Nanobody design against YfcL from Catenovulum

The surface covered by the modelled binder was a mostly helical face of the Catenovulum protein YfcL. The binder was a 126-residue nanobody, numbered sequentially along its chain. Nothing was measured: the structures were computed, and every outcome was inferred from them.

Target sequence: MQQAQEFLDEIENKLDALVANADEDTLFTSGYLRGHIMLAAGYLENDNKMTIDNIISATNDSLEKAIAAGELSDEDQVLVKSLWASLL

Starting nanobody: QVQLVESGGGLVQPGGSLRLSCAASGSLFSYLSNGWYRQAPGKQRELVAHILSNGITYYADSVKGRFTISRDNAKNTVYLQMNSLKPEDTAVYYCNEDGGFYPSPGRTIIGLDLSWGQGTQVTVSS

Backbone model:
């Protein structure tokens, strides 16, 4: 729990630093990714299963479902995946 | 299992003001973002205002300059201050909680949102 919370805090700090002078693509991709991460973490916390590994796994699953549902253009998929990798 | 409770609606004359409140449960409130949506009879639900966990806001053109969204992390509450109300603002107002998104032209992404509450009615009529 404490380690997972520190992981989330670091992610928020990194994402906040990106938006300070961000263009629209960076604002969109950071917000989109933030949403997937934080909701995944919220469900895990509710089940008392919030660990760093579970957050990463649940976020990956959530992104894959959204991409399969056609939510992102090919370009946006690349941007989101690249940003996610940079946070890990 | 986030629960959202909207309040503050009512009947008001044109030009009047109302402040809507949305109380959220959950320990991740300060990391999540919120939106206010409205739905008039026979119309689709539309986004009115959105606020990210870092304070960045978005407003629909129809409400810019009249409505202000804000958050109070200590109370787990989000607010919508509605000024200069018009009859066309009449609707049921719903709040949501989501992981975040930045509304962008050409990107019709609905946030990863939780279930909607029952809403609060706002009626602007003389």
């Amino acid at each position: 729990m404490q380690q997972a919370q520190e992981f989330l805090d670091e992610i928020e700090n990194k994402l906040d630093a990106l938006v300070a002078n961000a263009d629209e693509d960076t604002l969109f991709t950071s917000g989109y990714l933030r949403g997937h991460i934080m909701l995944a973490a919220g469900y895990l916390e509710n089940d008392n299963k919030m660990t760093i590994d579970n957050i990463i796994s649940a976020t990956n699953d959530s992104l894959e479902k959204a991409i399969a549902a056609g939510e992102l253009s090919d370009e946006d998929q690349v941007l989101v995946k690249s940003l996610w990798a940079s946070l890990l | 299992q986030v629960q959202l409770v909207e309040s503050g609606g009512g009947l008001v004359q044109p030009g009047g003001s109302l402040r809507l409140s949305c109380a959220a449960s959950g320990s991740l409130f300060s990391y999540l973002s919120n939106g206010w949506y409205r739905q008039a009879p026979g119309k689709q639900r539309e986004l009115v205002a959105h606020i990210l966990s870092n304070g960045i806001t978005y407003y629909a053109d129809s409400v810019k300059g009249r409505f202000t969204i804000s958050r109070d992390n200590a109370k787990n509450t989000v607010y919508l201050q509605m000024n200069s109300l018009k009859p066309e603002d009449t609707a049921v107002y719903y709040c949501n909680e989501d992981g975040g998104f930045y509304p962008s032209p050409g990107r019709t992404i609905i946030g990863l949102d939780l279930s909607w509450g029952q809403g609060t009615q706002v009626t602007v009529s003389s």

Each trial mutated the best nanobody so far, called the working design, and was compared with it.

Trial 1 combined S53A in CDR2 with D98P, F101S and R107K in CDR3, and came out behind in the prediction. Neither the start nor this variant could be placed reliably on the target, so contacts offered no explanation.

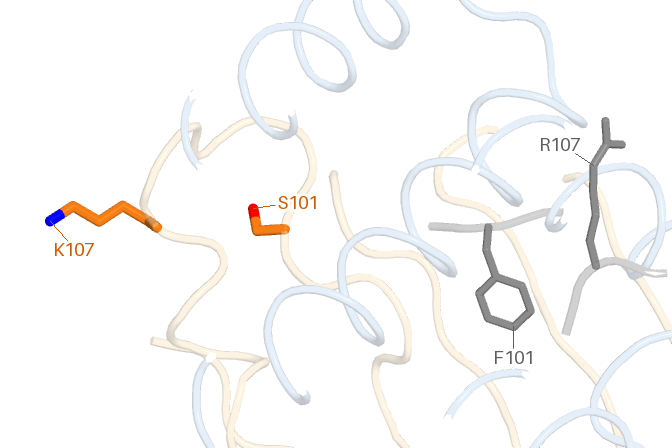
R107K and F101S, with no target residue near enough to draw; close-ups show old side chains in gray, new ones in orange and target residues in blue. Here and below, any dashes link polar atoms that lie close in one sampled model; only those that persist from model to model count as bonds in the text.

Trial 2 made L52N in CDR2, a predicted gain. The nanobody now took a well-defined pose, with Asn52 hydrogen bonding to target Asp16 and lying against target Arg34. A small amide probably suited this charged patch better than leucine, which cannot form side-chain hydrogen bonds. This became the working design.

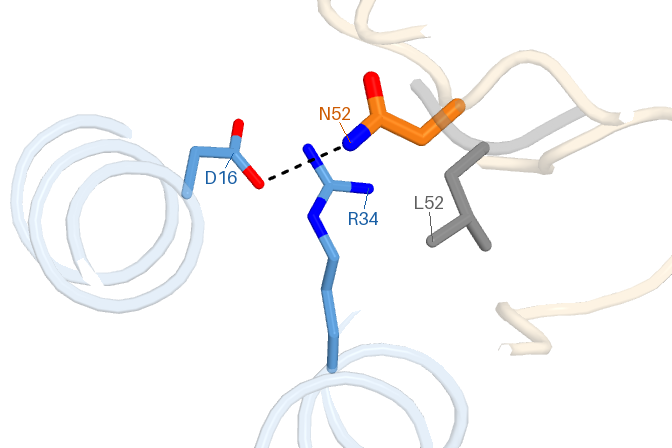
L52N with target Asp16 and Arg34.

Trial 3 paired N54G in CDR2 with S104T in CDR3, and predicted affinity was essentially unchanged. Gly54 gave up the asparagine's hydrogen bond to target Asp16, while Thr104 lost the serine's contact with target Phe28 and only grazed Glu24. Neither old contact seemed essential. The mutations were not kept.

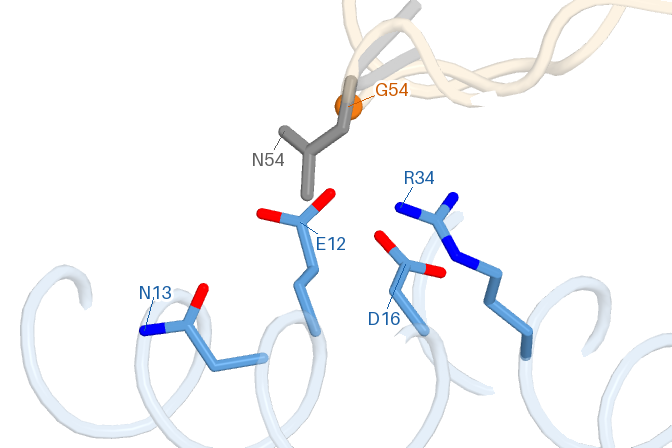
N54G with target Glu12, Asn13, Asp16 and Arg34.

Trial 4 introduced Y31D, N54V, R107G and I109L, which together were expected to reduce affinity sharply. No reliable pose remained. In CDR1, Tyr31 had rested on target Leu8, Met38, Ala41, Gly42 and Glu45, also hydrogen bonding to the last. Binder Arg107 had formed salt bridges with target Asp25 and Asp76 and, like Ile109, touched Phe28. Replacing the ring with a carboxylate near Glu45 was a plausible cause, though the mutations were not separated.

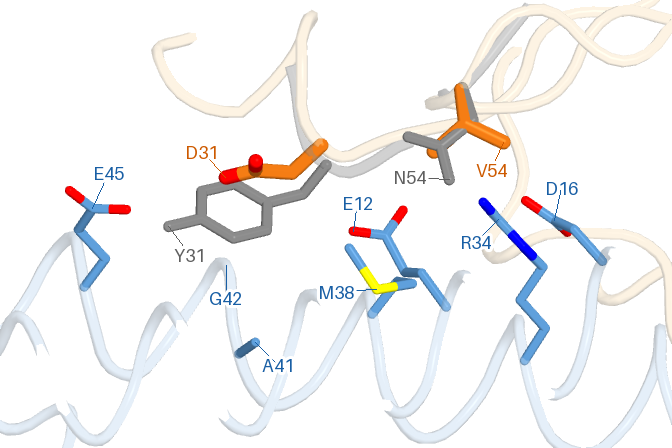
Y31D and N54V with target Glu12, Asp16, Arg34, Met38, Ala41, Gly42 and Glu45.

Trial 5 made G100N, R107M and I110N in CDR3 and came out level in the prediction. The pose shifted. Met107 lacked the arginine's salt bridges but lay against target Phe28, Tyr32 and Glu71. Asn100 also reached Phe28, and the backbone hydrogen bond of binder position 110 moved from target Glu71 to Ser62. New packing may have offset the lost charge pairs. The working design stayed as it was.

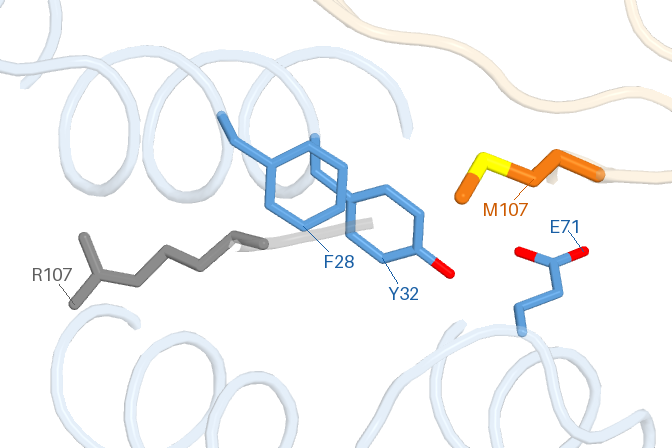
R107M with target Phe28, Tyr32 and Glu71.

Trial 6 tested I109V and I110P, leaving the nanobody about as likely to bind, by the model. The shorter Val109 no longer reached target Phe28. Pro110, which has no backbone NH, lost the hydrogen bond to target Glu71 and only brushed that residue. These contacts appeared dispensable here, and the variant was set aside.

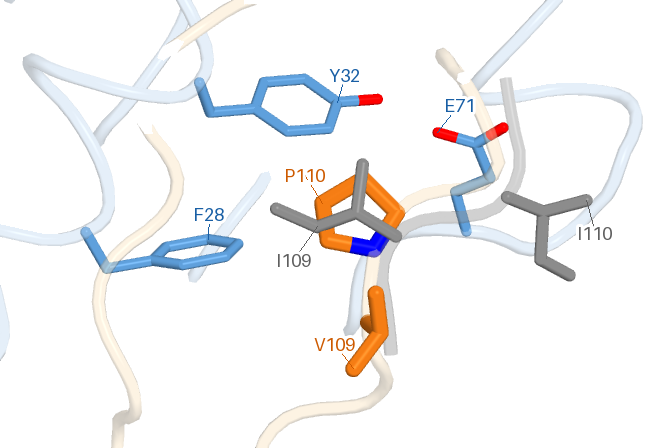
I110P and I109V with target Phe28, Tyr32 and Glu71.

Trial 7 combined Y31P, R107L and L114G for a large predicted loss. Again the model found no dependable pose. Binder Leu114 had made no lasting contact, and an uncharged residue at 107 had been tolerated in trial 5. Suspicion therefore fell mainly on Pro31, which removed the aromatic ring and could have distorted CDR1.

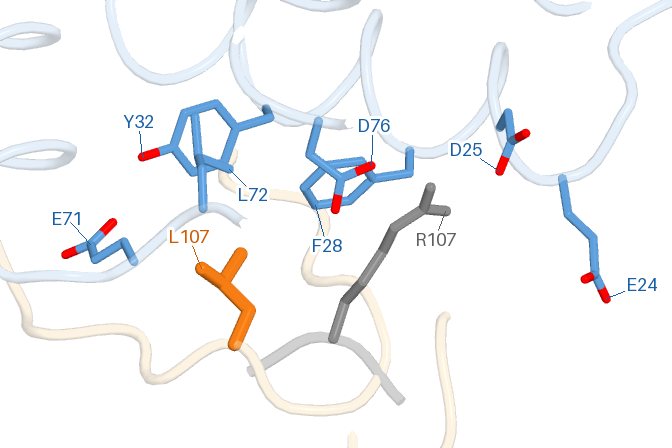
R107L with target Glu24, Asp25, Phe28, Tyr32, Glu71, Leu72 and Asp76.

In trial 8, with Y31L and L32Y in CDR1 and N52W and N54D in CDR2, predicted affinity decreased. Leu31 kept only target Gly42 from the tyrosine's broad footprint, while Tyr32 met target Leu39 as the leucine had. Trp52 packed against target Val19 and Arg34 but lost the bond to Asp16. Asp54 gained a salt bridge to Arg34 at the price of sitting near the like charges of Glu12 and Asp16. Both loops probably fitted less well.

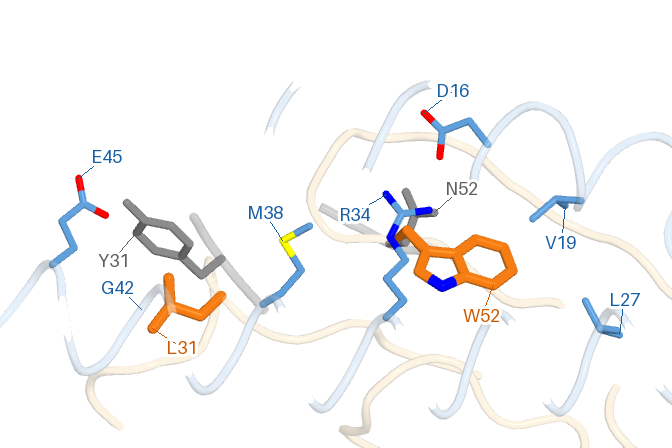
Y31L and N52W with target Asp16, Val19, Leu27, Arg34, Met38, Gly42 and Glu45.

Trial 9 brought P105K, R107I and L114D into CDR3, with no clear predicted change. In a different pose, Lys105 reached target Phe28 and took over the salt bridge to Asp76, while Ile107 lay on target Phe28, Tyr32 and Glu71. Asp114 stayed off the interface. The loop seemed able to cover this patch in more than one way, and nothing was carried forward.

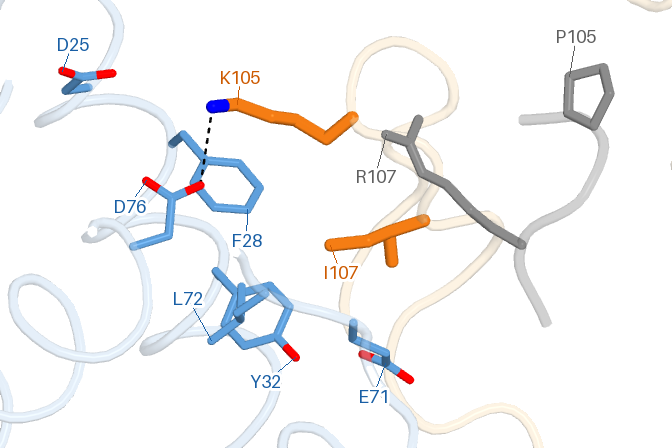
R107I and P105K with target Asp25, Phe28, Tyr32, Glu71, Leu72 and Asp76.

Trial 10 paired G99A with I110P and came out ahead in the prediction. Gly99 had only skimmed target Arg34, Gly35 and Met38, whereas the alanine methyl settled on Gly35, where the lack of a side chain leaves room on the helix. Pro110 rested on target Glu71 without the old backbone bond. Elsewhere, binder Asn54 gained a hydrogen bond to target Asn13, and binder Leu32 left target Leu39. The level result with I110P in trial 6 hinted that alanine mattered more, without isolating it. Both mutations entered the working design.

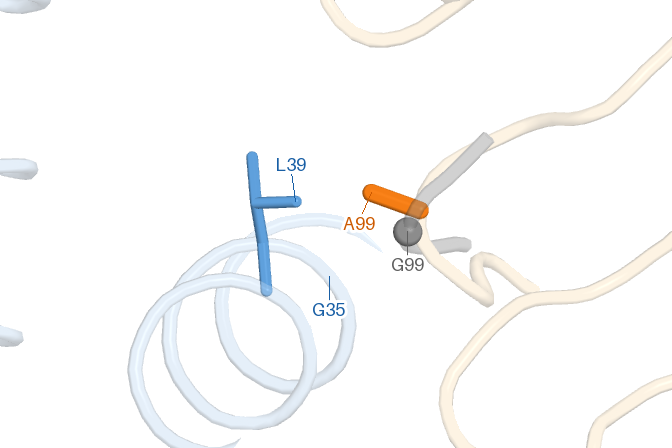
G99A with target Gly35 and Leu39.

Trial 11 made G111D in CDR3, and the nanobody became less likely to bind, by the model. The glycine had no steady contact, and the aspartate just reached target Glu71. Binder Ile109 lost target Phe28 and Tyr32, although binder Leu112 and Asp113 found new contacts. The loop may have needed glycine's flexibility, or been disturbed by an acid near Glu71.

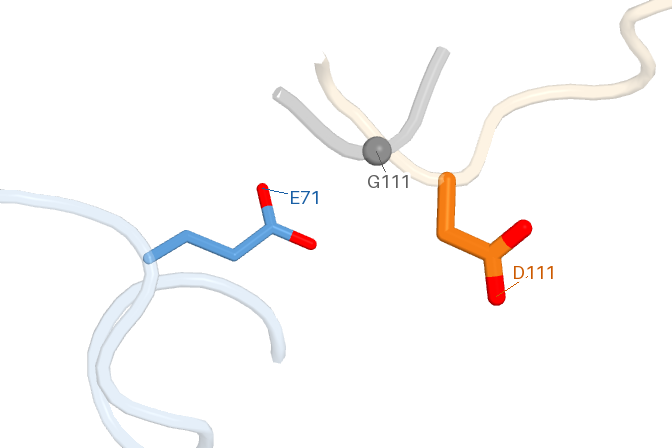
G111D with target Glu71.

Trial 12 combined I56V, S104R, P110F and L112M, a predicted loss. Val56 still touched target Asp16, and Arg104 gained packing on target Phe28 and a salt bridge to Asp76. However, Phe110 lost the proline's contact with target Glu71, Met112 moved from target Tyr32 to Gly35 and His36, and binder Ile109 also left Tyr32. The new charge pair apparently did not make up for the looser packing.

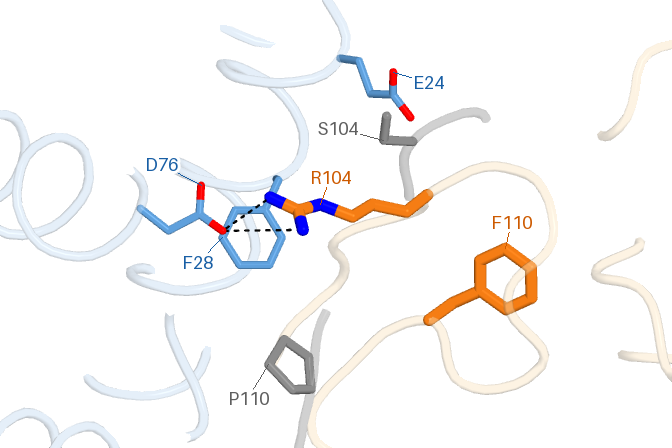
S104R and P110F with target Glu24, Phe28 and Asp76.

Trial 13 introduced Y31R, G106P, R107F and P110L and came out far behind in the prediction. Arg31 formed salt bridges with target Asp9 and Glu12 but abandoned most of the tyrosine's site. The pose shifted, and binder Leu28 lost target Gly42 and Tyr43. In CDR3, Pro106 and Phe107 made no steady contact, and Leu110 scarcely reached target Glu71. Weakening both loops together could explain the size of the drop.

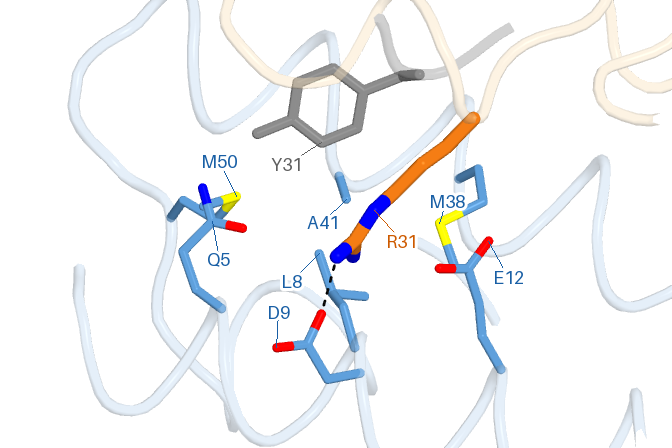
Y31R with target Gln5, Leu8, Asp9, Glu12, Met38, Ala41 and Met50.

With S30R, Y31F, P105L and G106S in trial 14, predicted affinity increased. Phe31 kept the ring on target Met38, Ala41, Gly42 and Glu45, trading Leu8 for Met50 and losing the hydroxyl bond. The other three positions had previously made no steady contact. Now Arg30 formed a salt bridge with target Glu45 and a hydrogen bond with Gln5, Leu105 covered target Glu24, Leu27 and Phe28, and Ser106 hydrogen bonded to Glu24. The gain plausibly came from extending both ends of the interface while keeping the ring. All four were carried forward.

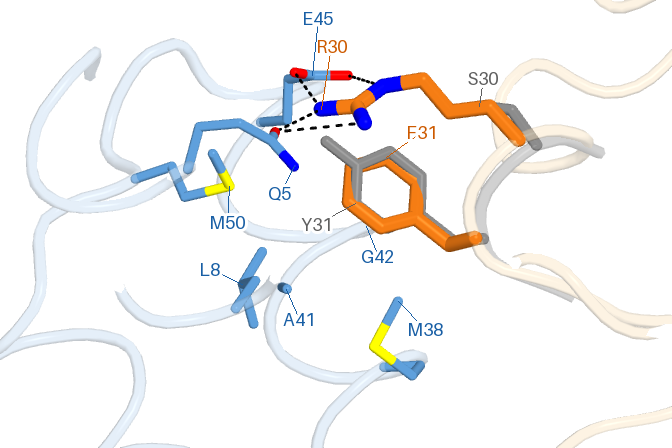
Y31F and S30R with target Gln5, Leu8, Met38, Ala41, Gly42, Glu45 and Met50.

Trial 15 made D98N, I109V and D113Y in CDR3, a set expected to enhance affinity. Tyr113 packed against target Leu39, where the aspartate had made no lasting contact. Position 98 stayed off the interface, and Val109 loosened the isoleucine's hold on target Phe28, Gly31 and Tyr32. Covering Leu39 may have helped, as may removing two negative charges opposite an acidic target. This became the working design.

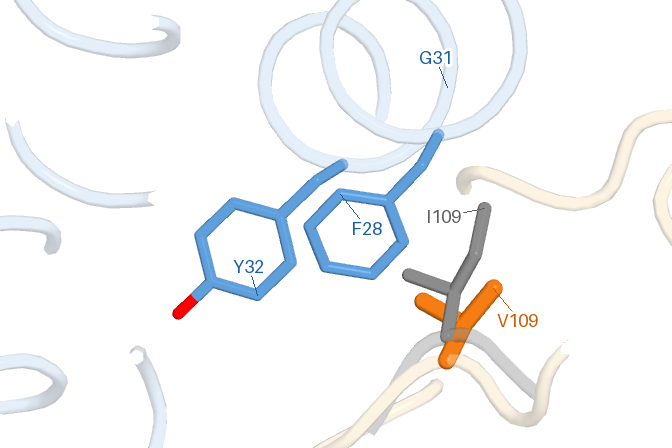
I109V with target Phe28, Gly31 and Tyr32.

Trial 16 paired N52Q with S106Y, and predicted affinity fell steeply. Gln52, just one methylene longer, lost the bond to target Asp16 and barely met Arg34. Its neighbours Ser53 and Asn54 lost their bonds to target Arg34 and Asn13. Tyr106 gave up the serine's bonds to target Glu24. Both sites seemed to depend on short polar side chains, though their shares of the loss were unknown.

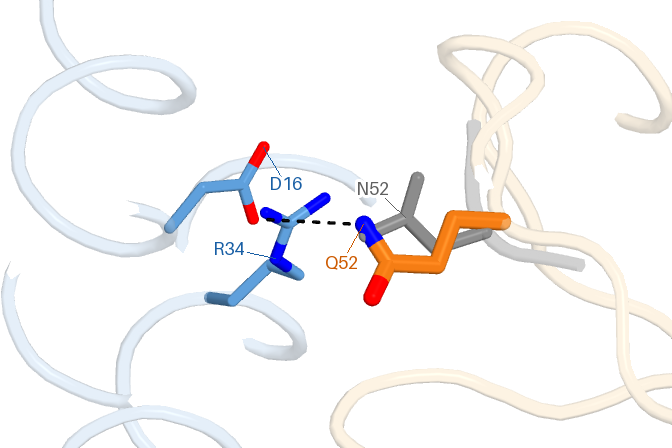
N52Q with target Asp16 and Arg34.

Trial 17 combined S53R and S104Y and was less likely to bind, by the model. Ser53 had hydrogen bonded to target Glu12 and Arg34. Arg53 instead formed salt bridges with Asp9 and Glu12 and touched Met38, while Tyr104, like the serine, only grazed target Glu24 and Leu27. The contacts did not clearly explain the loss, though a positive charge near Arg34 may have been costly.

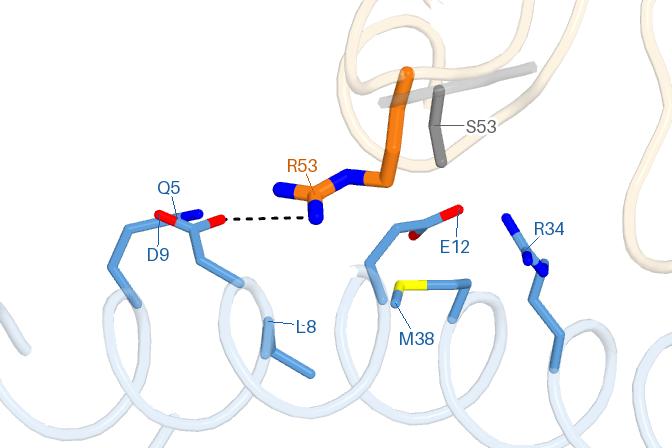
S53R with target Gln5, Leu8, Asp9, Glu12, Arg34 and Met38.

The best design overall came from trial 15 and carried S30R, Y31F, L52N, D98N, G99A, P105L, G106S, I109V, I110P and D113Y. It had a confidently modelled interface and came out far ahead of the start in the prediction.

Final nanobody: QVQLVESGGGLVQPGGSLRLSCAASGSLFRFLSNGWYRQAPGKQRELVAHINSNGITYYADSVKGRFTISRDNAKNTVYLQMNSLKPEDTAVYYCNENAGFYPSLSRTVPGLYLSWGQGTQVTVSS

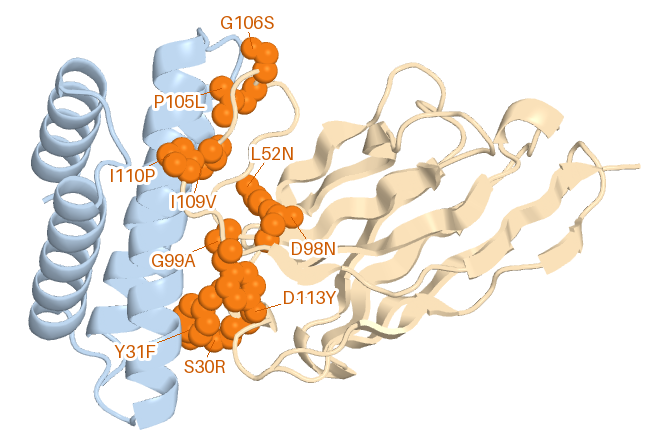
The final complex, with the target in pale blue, the binder in pale orange and side chains that differ from the start as orange spheres.

The predictions favored short polar CDR2 side chains against target Glu12, Asn13, Asp16 and Arg34, above all Asn52, the only mutation that gave a gain on its own, with Ser53 beside it. In CDR1 they favored an aromatic ring at 31 over target Met38, Ala41 and Gly42, with Arg30 reaching Glu45. The favored CDR3 placed Ala99 and Tyr113 around target Gly35 and Leu39, Leu105 and Pro110 around Phe28, and Ser106 against Glu24. Binder Tyr102, never mutated, covered target Val19, Leu27, Ser30 and Gly31 and bonded to Arg34. Binder Arg107 paired with target Asp76, though methionine or isoleucine was tolerated there alongside other changes.

The predictions argued against aspartate at binder position 111 and, from combined mutations only, against a nonaromatic residue at 31 or longer side chains at 52, 53 and 106. New salt bridges did not ensure a predicted gain on this acidic target, and the favored designs added contacts while preserving the CDR1 ring and the close-fitting hydrogen bonds of CDR2.